Engineer: The target is a MoaD/ThiS family protein from Sphingomonadales.

Target sequence: MTDGKEARLQIELCGRLADPCGRVVEIAVPDAGLSVTAMLAALEQTHPALRQPLARGRIRACINEVVAPRDAWVAPGDLVALFPPVSGG

Starting nanobody, numbered sequentially along the chain: QWQLVESGGGLVQAGGSLRLSCTASGFTFSELYFGWYRQTAGNEREWVAFIEESGATVYADSVKGRFTISRDNAKNTVYLQMNSLKPEDTAVYYCATFEWGIRGLNTYWGQGTPVTVSS

Structure prediction before any mutation:
């Protein structure tokens, strides 16, 4: 039996990351939040066009305007932005 | 048919330790993300610890340094080692796993295992 409590997380996709799906995407997440690593995996599953750009690595994540490591926690109300590598990478 | 079964809960004195287990069946265990959540009466479930398929872990601030999540893929089991327990850790503890796909998020919950920490 699934008793999921869901929230929505809006993720800004900056630079070339916006090409496949637009500048903002929204995913369902546990209402407690999730790690940046789990968020990126969830994006790859919910938005397959982002799979290859995200899998290349070197994507930087910002949470509330602060660069965040992959093990940082993301809460549904956080401001999340993803940036590609500099120089068109 | 899937199943998540928690065990290891019980009554323990403050400062004590417990180890919770969650055995998963009907899933491809090595590909799953797992979380331990807890719930007190009258409150919503709160996230405690998360472990990724890679084995990487994250913890809620309230439990960092005291709780350790781990997984044993050979036994299809996730563990929560709880040390230095406090009365405020009293809750029903739930194991959860998550699947994302085109249609969104599926969350699967165990039935819960109660933990009581007495002063």
């Amino acid at each position: 039996m699934t008793d999921g409590k869901e929230a929505r997380l809006q993720i800004e996709l900056c630079g070339r990351l916006a090409d496949p799906c637009g500048r903002v995407v929204e995913i369902a997440v546990p209402d407690a939040g999730l790690s940046v690593t789990a968020m990126l995996a969830a994006l790859e599953q919910t938005h397959p066009a982002l799979r290859q750009p995200l899998a290349r690595g070197r994507i930087r994540a910002c949470i509330n305007e602060v660069v965040a490591p992959r093990d940082a926690w993301v809460a549904p109300g956080d401001l999340v932005a993803l940036f590609p590598p500099v120089s068109g990478g | 048919q899937w199943q998540l079964v928690e065990s290891g809960g019980g009554l323990v004195q403050a400062g004590g330790s417990l180890r919770l287990s969650c055995t998963a069946s009907g899933f491809t265990f090595s590909e799953l993300y797992f979380g331990w959540y807890r719930q007190t009466a009258g409150n919503e479930r709160e996230w405690v610890a998360f472990i990724e398929e890679s084995g990487a872990t994250v913890y809620a601030d309230s439990v960092k340094g005291r709780f350790t999540i781990s997984r044993d893929n050979a036994k299809n089991t996730v563990y929560l080692q709880m040390n230095s327990l406090k009365p405020e850790d009293t809750a029903v503890y739930y194991c959860a796993t998550f699947e994302w796909g085109i249609r969104g998020l599926n969350t699967y919950w165990g039935q819960g295992t109660p933990v009581t920490v007495s002063s």

Analyst: All structures and binding effects here are computed predictions, not laboratory measurements.

Engineer: The first round is W100L, in the binder's CDR3. What does the tryptophan touch, and what happens?

Analyst: W100 hydrogen-bonds to the backbone of target A28 and lies against P30, L34, A42, Q45 and T46. With leucine, predicted affinity falls sharply, and no reliable binding pose emerges. Leucine probably covers too little of this patch, and its side chain cannot donate a hydrogen bond.

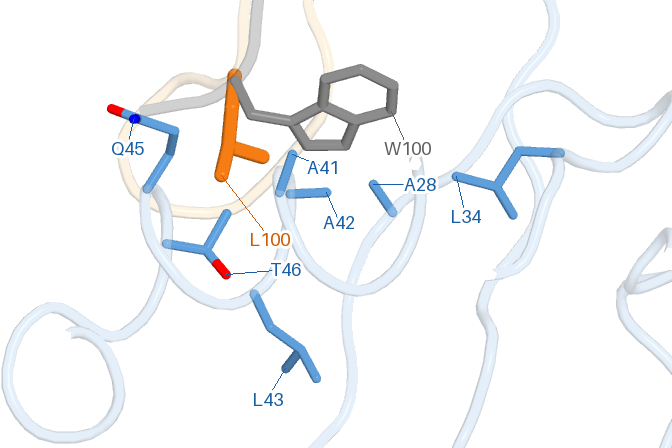
W100L laid onto the parent's pose, with the old side chain gray, the new one orange, and target residues including A28, L34, A42 and T46 blue. The close-ups each come from a single predicted structure, whose polar contacts are dashed; some don't hold up in repeat predictions, and the text doesn't count them.

Engineer: What about F98H, in the same loop?

Analyst: F98 rests on target P30. The mutation brings a large fall in predicted affinity and leaves the binder's placement uncertain. Proline often pairs well with an aromatic face, and histidine's smaller, more polar ring may be a poorer partner.

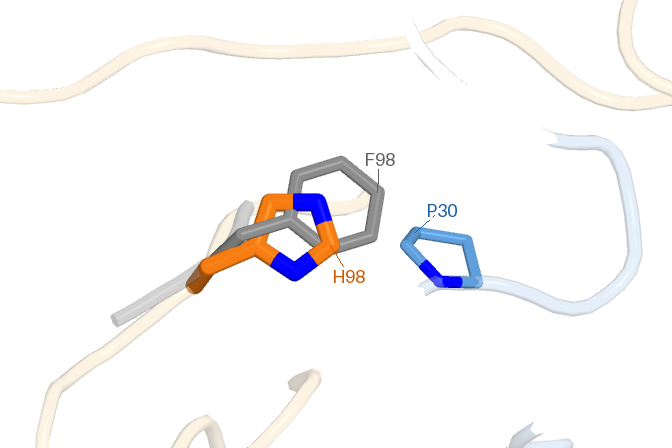
F98H laid onto the parent's pose, beside target P30.

Engineer: How does L105I fare?

Analyst: L105, also in CDR3, lies along target E6, A28, V29 and P30. Predicted affinity falls far below the parent's, with no dependable pose. Isoleucine is just as large but branches nearer the backbone, which suggests that shape matters here.

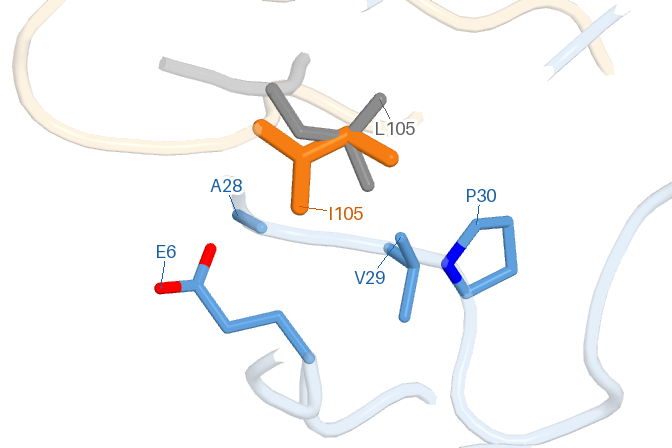
L105I with target E6, A28, V29 and P30.

Engineer: And L105Y?

Analyst: Replacing that leucine against target E6 and A28 to P30 makes predicted affinity fall steeply. The complex is too uncertain to assign new contacts, but a long, rigid ring may be hard to accommodate.

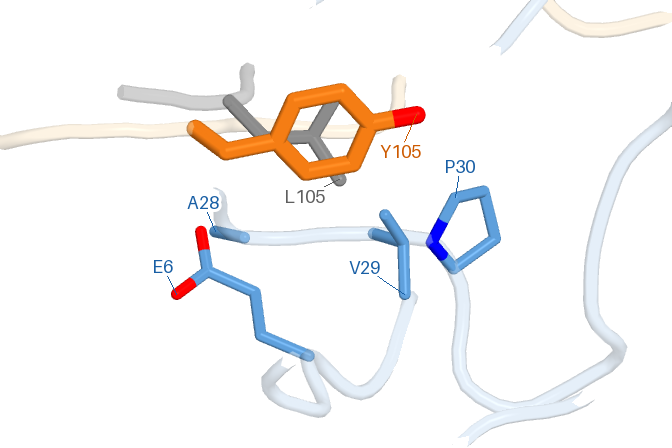
L105Y beside target E6, A28, V29 and P30.

Engineer: What does G101N do in CDR3?

Analyst: G101 only grazes Q45 and T46 on a target helix. Predicted affinity is essentially unchanged, so the parent stays. Asparagine skims the same residues, and binder F50 gains a contact with target S35. There seems to be room for a side chain, though this one adds little.

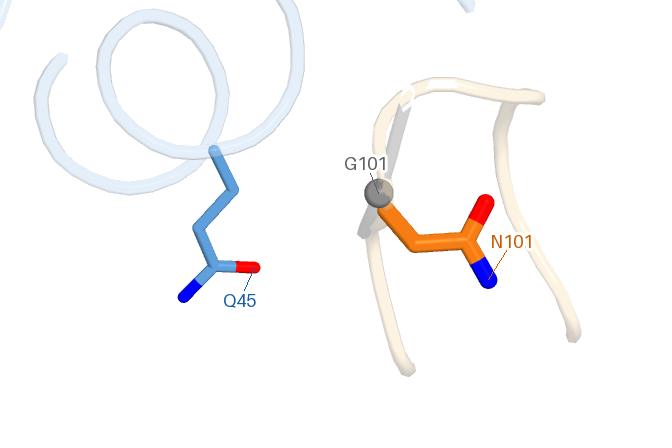
G101N near target Q45.

Engineer: What happens with W100F?

Analyst: The tryptophan spans target P30, L34, A42, Q45 and T46 while bonding to the A28 backbone. Predicted affinity falls, though less than with leucine, and the pose is unreliable. An aromatic ring may preserve some packing, but phenylalanine lacks the indole's breadth and its NH donor.

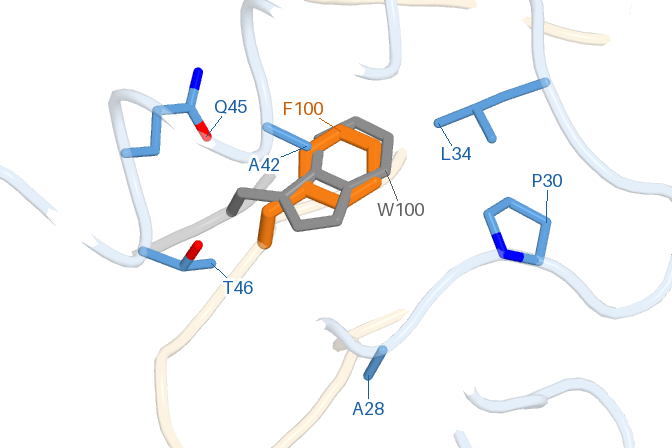
W100F among target A28, P30, L34, A42, Q45 and T46.

Engineer: And Y33A, over in CDR1?

Analyst: Y33 leans on A38 and A41 of the target helix. Here predicted affinity falls a long way, and the binder cannot be placed with confidence. Those small alanines probably offer a surface that a ring can cover and a methyl group cannot reach.

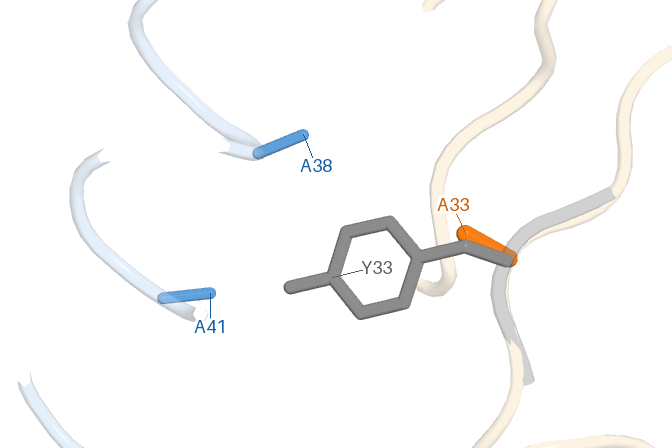
Y33A laid onto the parent's pose, with target A38 and A41.

Engineer: How does W100I compare with the parent?

Analyst: It replaces the indole bridging the target's A28 backbone, P30, L34 and helix. The fall in predicted affinity is large, with no trustworthy pose. Both aliphatic replacements fare worse than phenylalanine, so this patch appears to prefer a broad, flat ring.

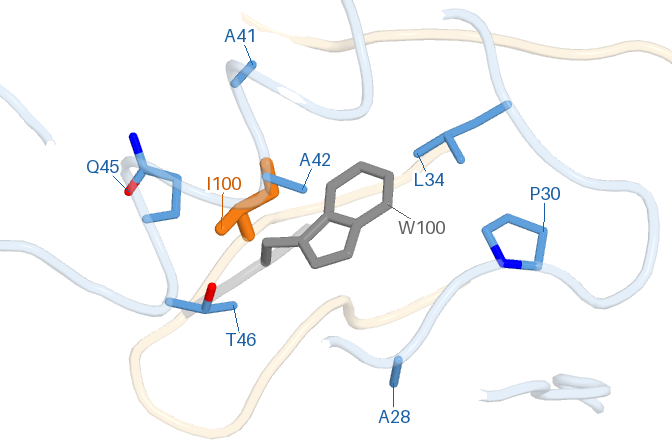
W100I laid onto the parent's pose, with target residues including A28, P30, L34 and A42.

Engineer: What comes of V58K, in CDR2?

Analyst: V58 touches target S35, D71 and W73. Predicted affinity rises, and this variant becomes the parent. Lysine keeps only the W73 contact, while binder E52 gains one with target A38. Its long, positively charged side chain may suit the tryptophan's electron-rich ring. No salt bridge to target D71 is predicted.

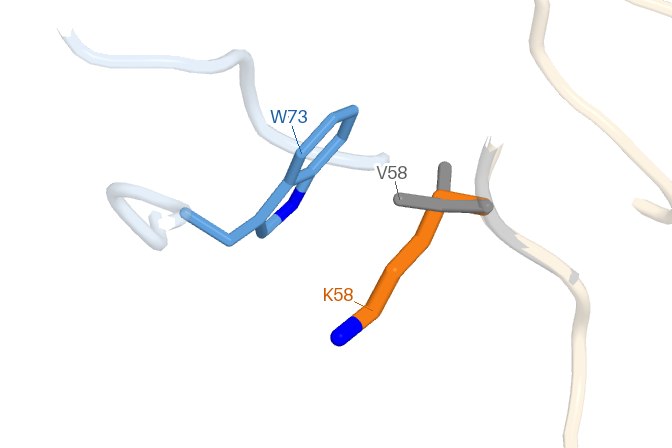
V58K beside target W73, with the old binder laid onto the new pose.

Engineer: With K58 carried forward, what does L105R do?

Analyst: In this parent, L105 sits against target A28, V29 and P30. Predicted affinity falls heavily, and no convincing pose remains. A long, charged side chain is probably a poor match for that nonpolar stretch.

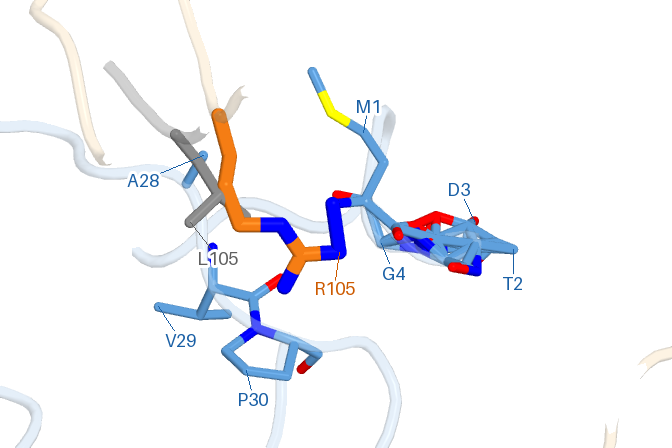
L105R with target M1 to G4 and A28 to P30.

Engineer: And L105N?

Analyst: This changes the same leucine on target A28, V29 and P30. Again there is a steep fall in predicted affinity, and the binding mode is unclear. Asparagine branches much as leucine does but is polar, suggesting that the position needs hydrophobicity as well as shape.

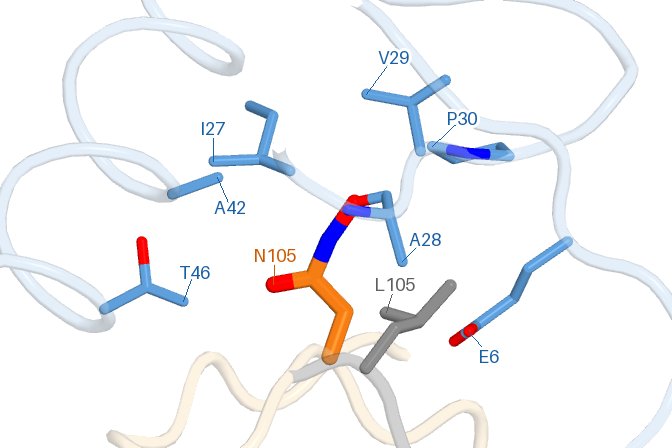
L105N with target residues including E6, A28, V29 and P30.

Engineer: What is the effect of F98Y?

Analyst: F98 has its ring on target P30, and predicted affinity falls when the hydroxyl is added. Tyrosine still touches P30, so the contacts don't explain the loss. Taken with histidine, it hints that polar groups are unwelcome here.

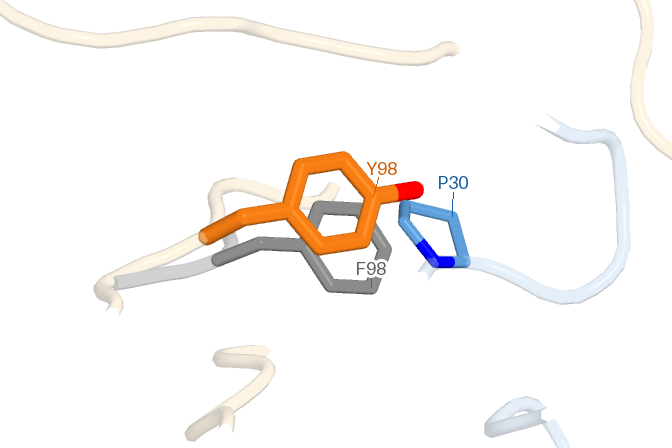
F98Y next to target P30.

Engineer: How about E52G, in CDR2?

Analyst: E52 hydrogen-bonds to both the backbone and side chain of target S35, and touches A38 and W73. Without it, predicted affinity falls. Glycine makes no lasting contact, and a new one between binder Y33 and target L34 apparently cannot make up for the lost bonds and packing.

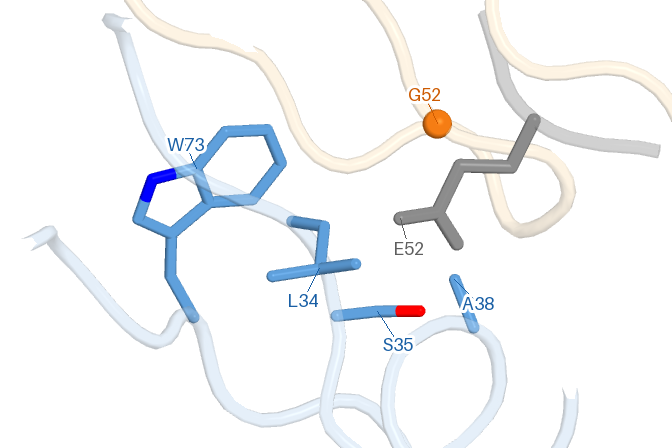
E52G with target L34, S35, A38 and W73.

Engineer: What does L105Y do now that the parent carries K58?

Analyst: The leucine covers target A28, V29 and P30. Predicted affinity falls, less severely than in the earlier round, and the parent stays. This time tyrosine has a defined place against those residues and target E6. Binder W109 gains a contact with target G4, while binder E52 loses target A38. The ring may fit only by shifting the binder, so reaching more residues need not help.

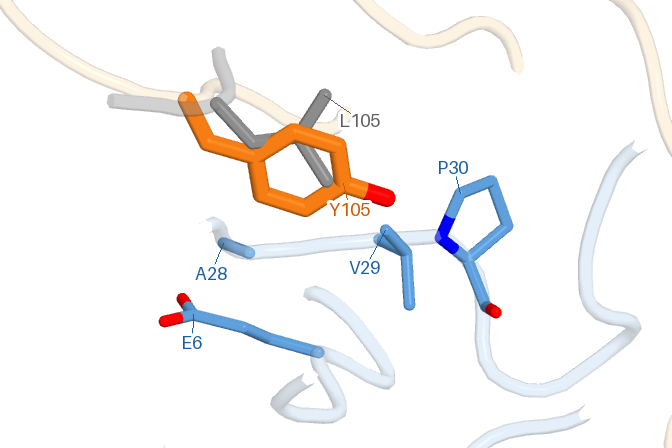
L105Y in the K58 parent, with target E6, A28, V29 and P30.

Engineer: And N106S, in CDR3?

Analyst: N106 has no persistent contact with the target. Predicted affinity rises, so S106 joins K58 in the parent. Serine has no persistent contact either, and the binder's E52 and L105 lose touch with target A38 and P30, respectively. The contacts don't account for the gain, though an effect on loop conformation is possible.

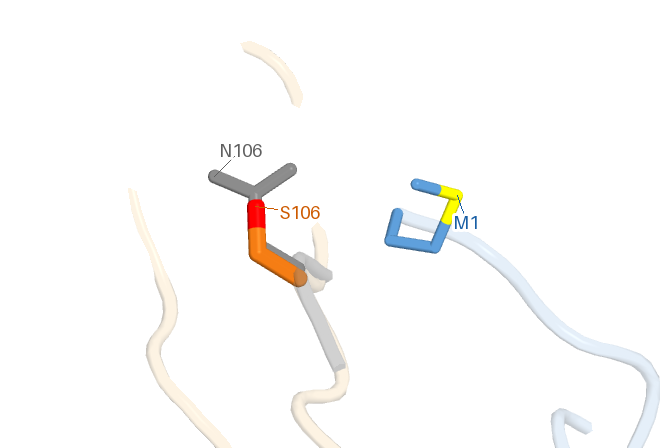
N106S with target M1.

Engineer: What does G101S do on that parent?

Analyst: The glycine just brushes target Q45 and T46. Serine gives a rise in predicted affinity and is kept. It touches the same residues just as lightly, so the cause is unclear. A small side chain might steady the loop, but asparagine made no difference on an earlier parent, so simply replacing glycine may not be enough.

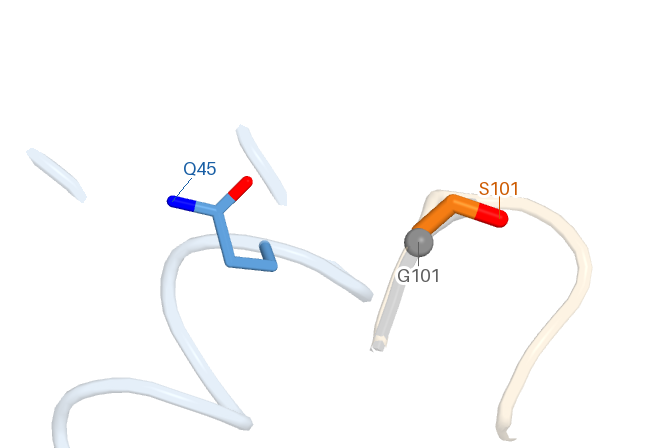
G101S near target Q45.

Engineer: Which design comes out best overall?

Analyst: V58K+G101S+N106S, with a confidently modelled interface and predicted affinity far above that of the start.

Its sequence: QWQLVESGGGLVQAGGSLRLSCTASGFTFSELYFGWYRQTAGNEREWVAFIEESGATKYADSVKGRFTISRDNAKNTVYLQMNSLKPEDTAVYYCATFEWSIRGLSTYWGQGTPVTVSS

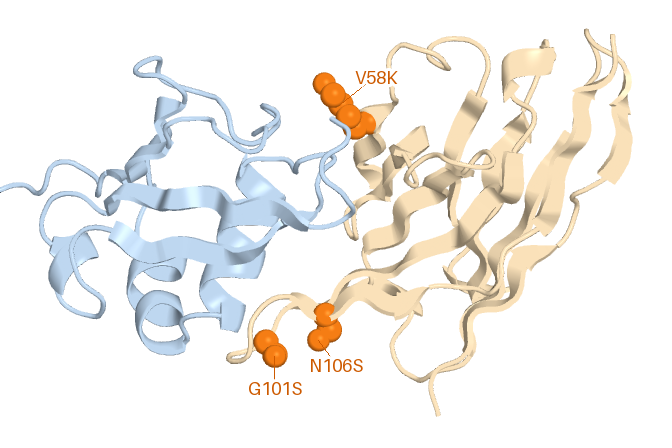
The whole final complex, with the target pale blue, the binder pale orange and the side chains that differ from the start as orange spheres.

Engineer: What does this target want from a binder?

Analyst: The predictions favor a closely fitted, mostly nonpolar CDR3. That means tryptophan at binder position 100, bonding to the target's A28 backbone while covering P30, L34 and the helix. It also means phenylalanine at 98 on target P30, and leucine at 105 along target A28 and V29.

Around that core, they favor tyrosine at binder position 33 against target A38, glutamate at 52 bonding to target S35, and lysine at 58 on target W73. Serine is preferred at 101 and 106, despite little or no contact. The binder's Y37, W47, F50, I102 and W109 also meet the target in the final model, but no round tests them.

The changes to avoid, by these predictions, are smaller side chains at 33, 52 and 100, more polar rings at 98, and beta-branched, aromatic, polar or charged replacements at 105.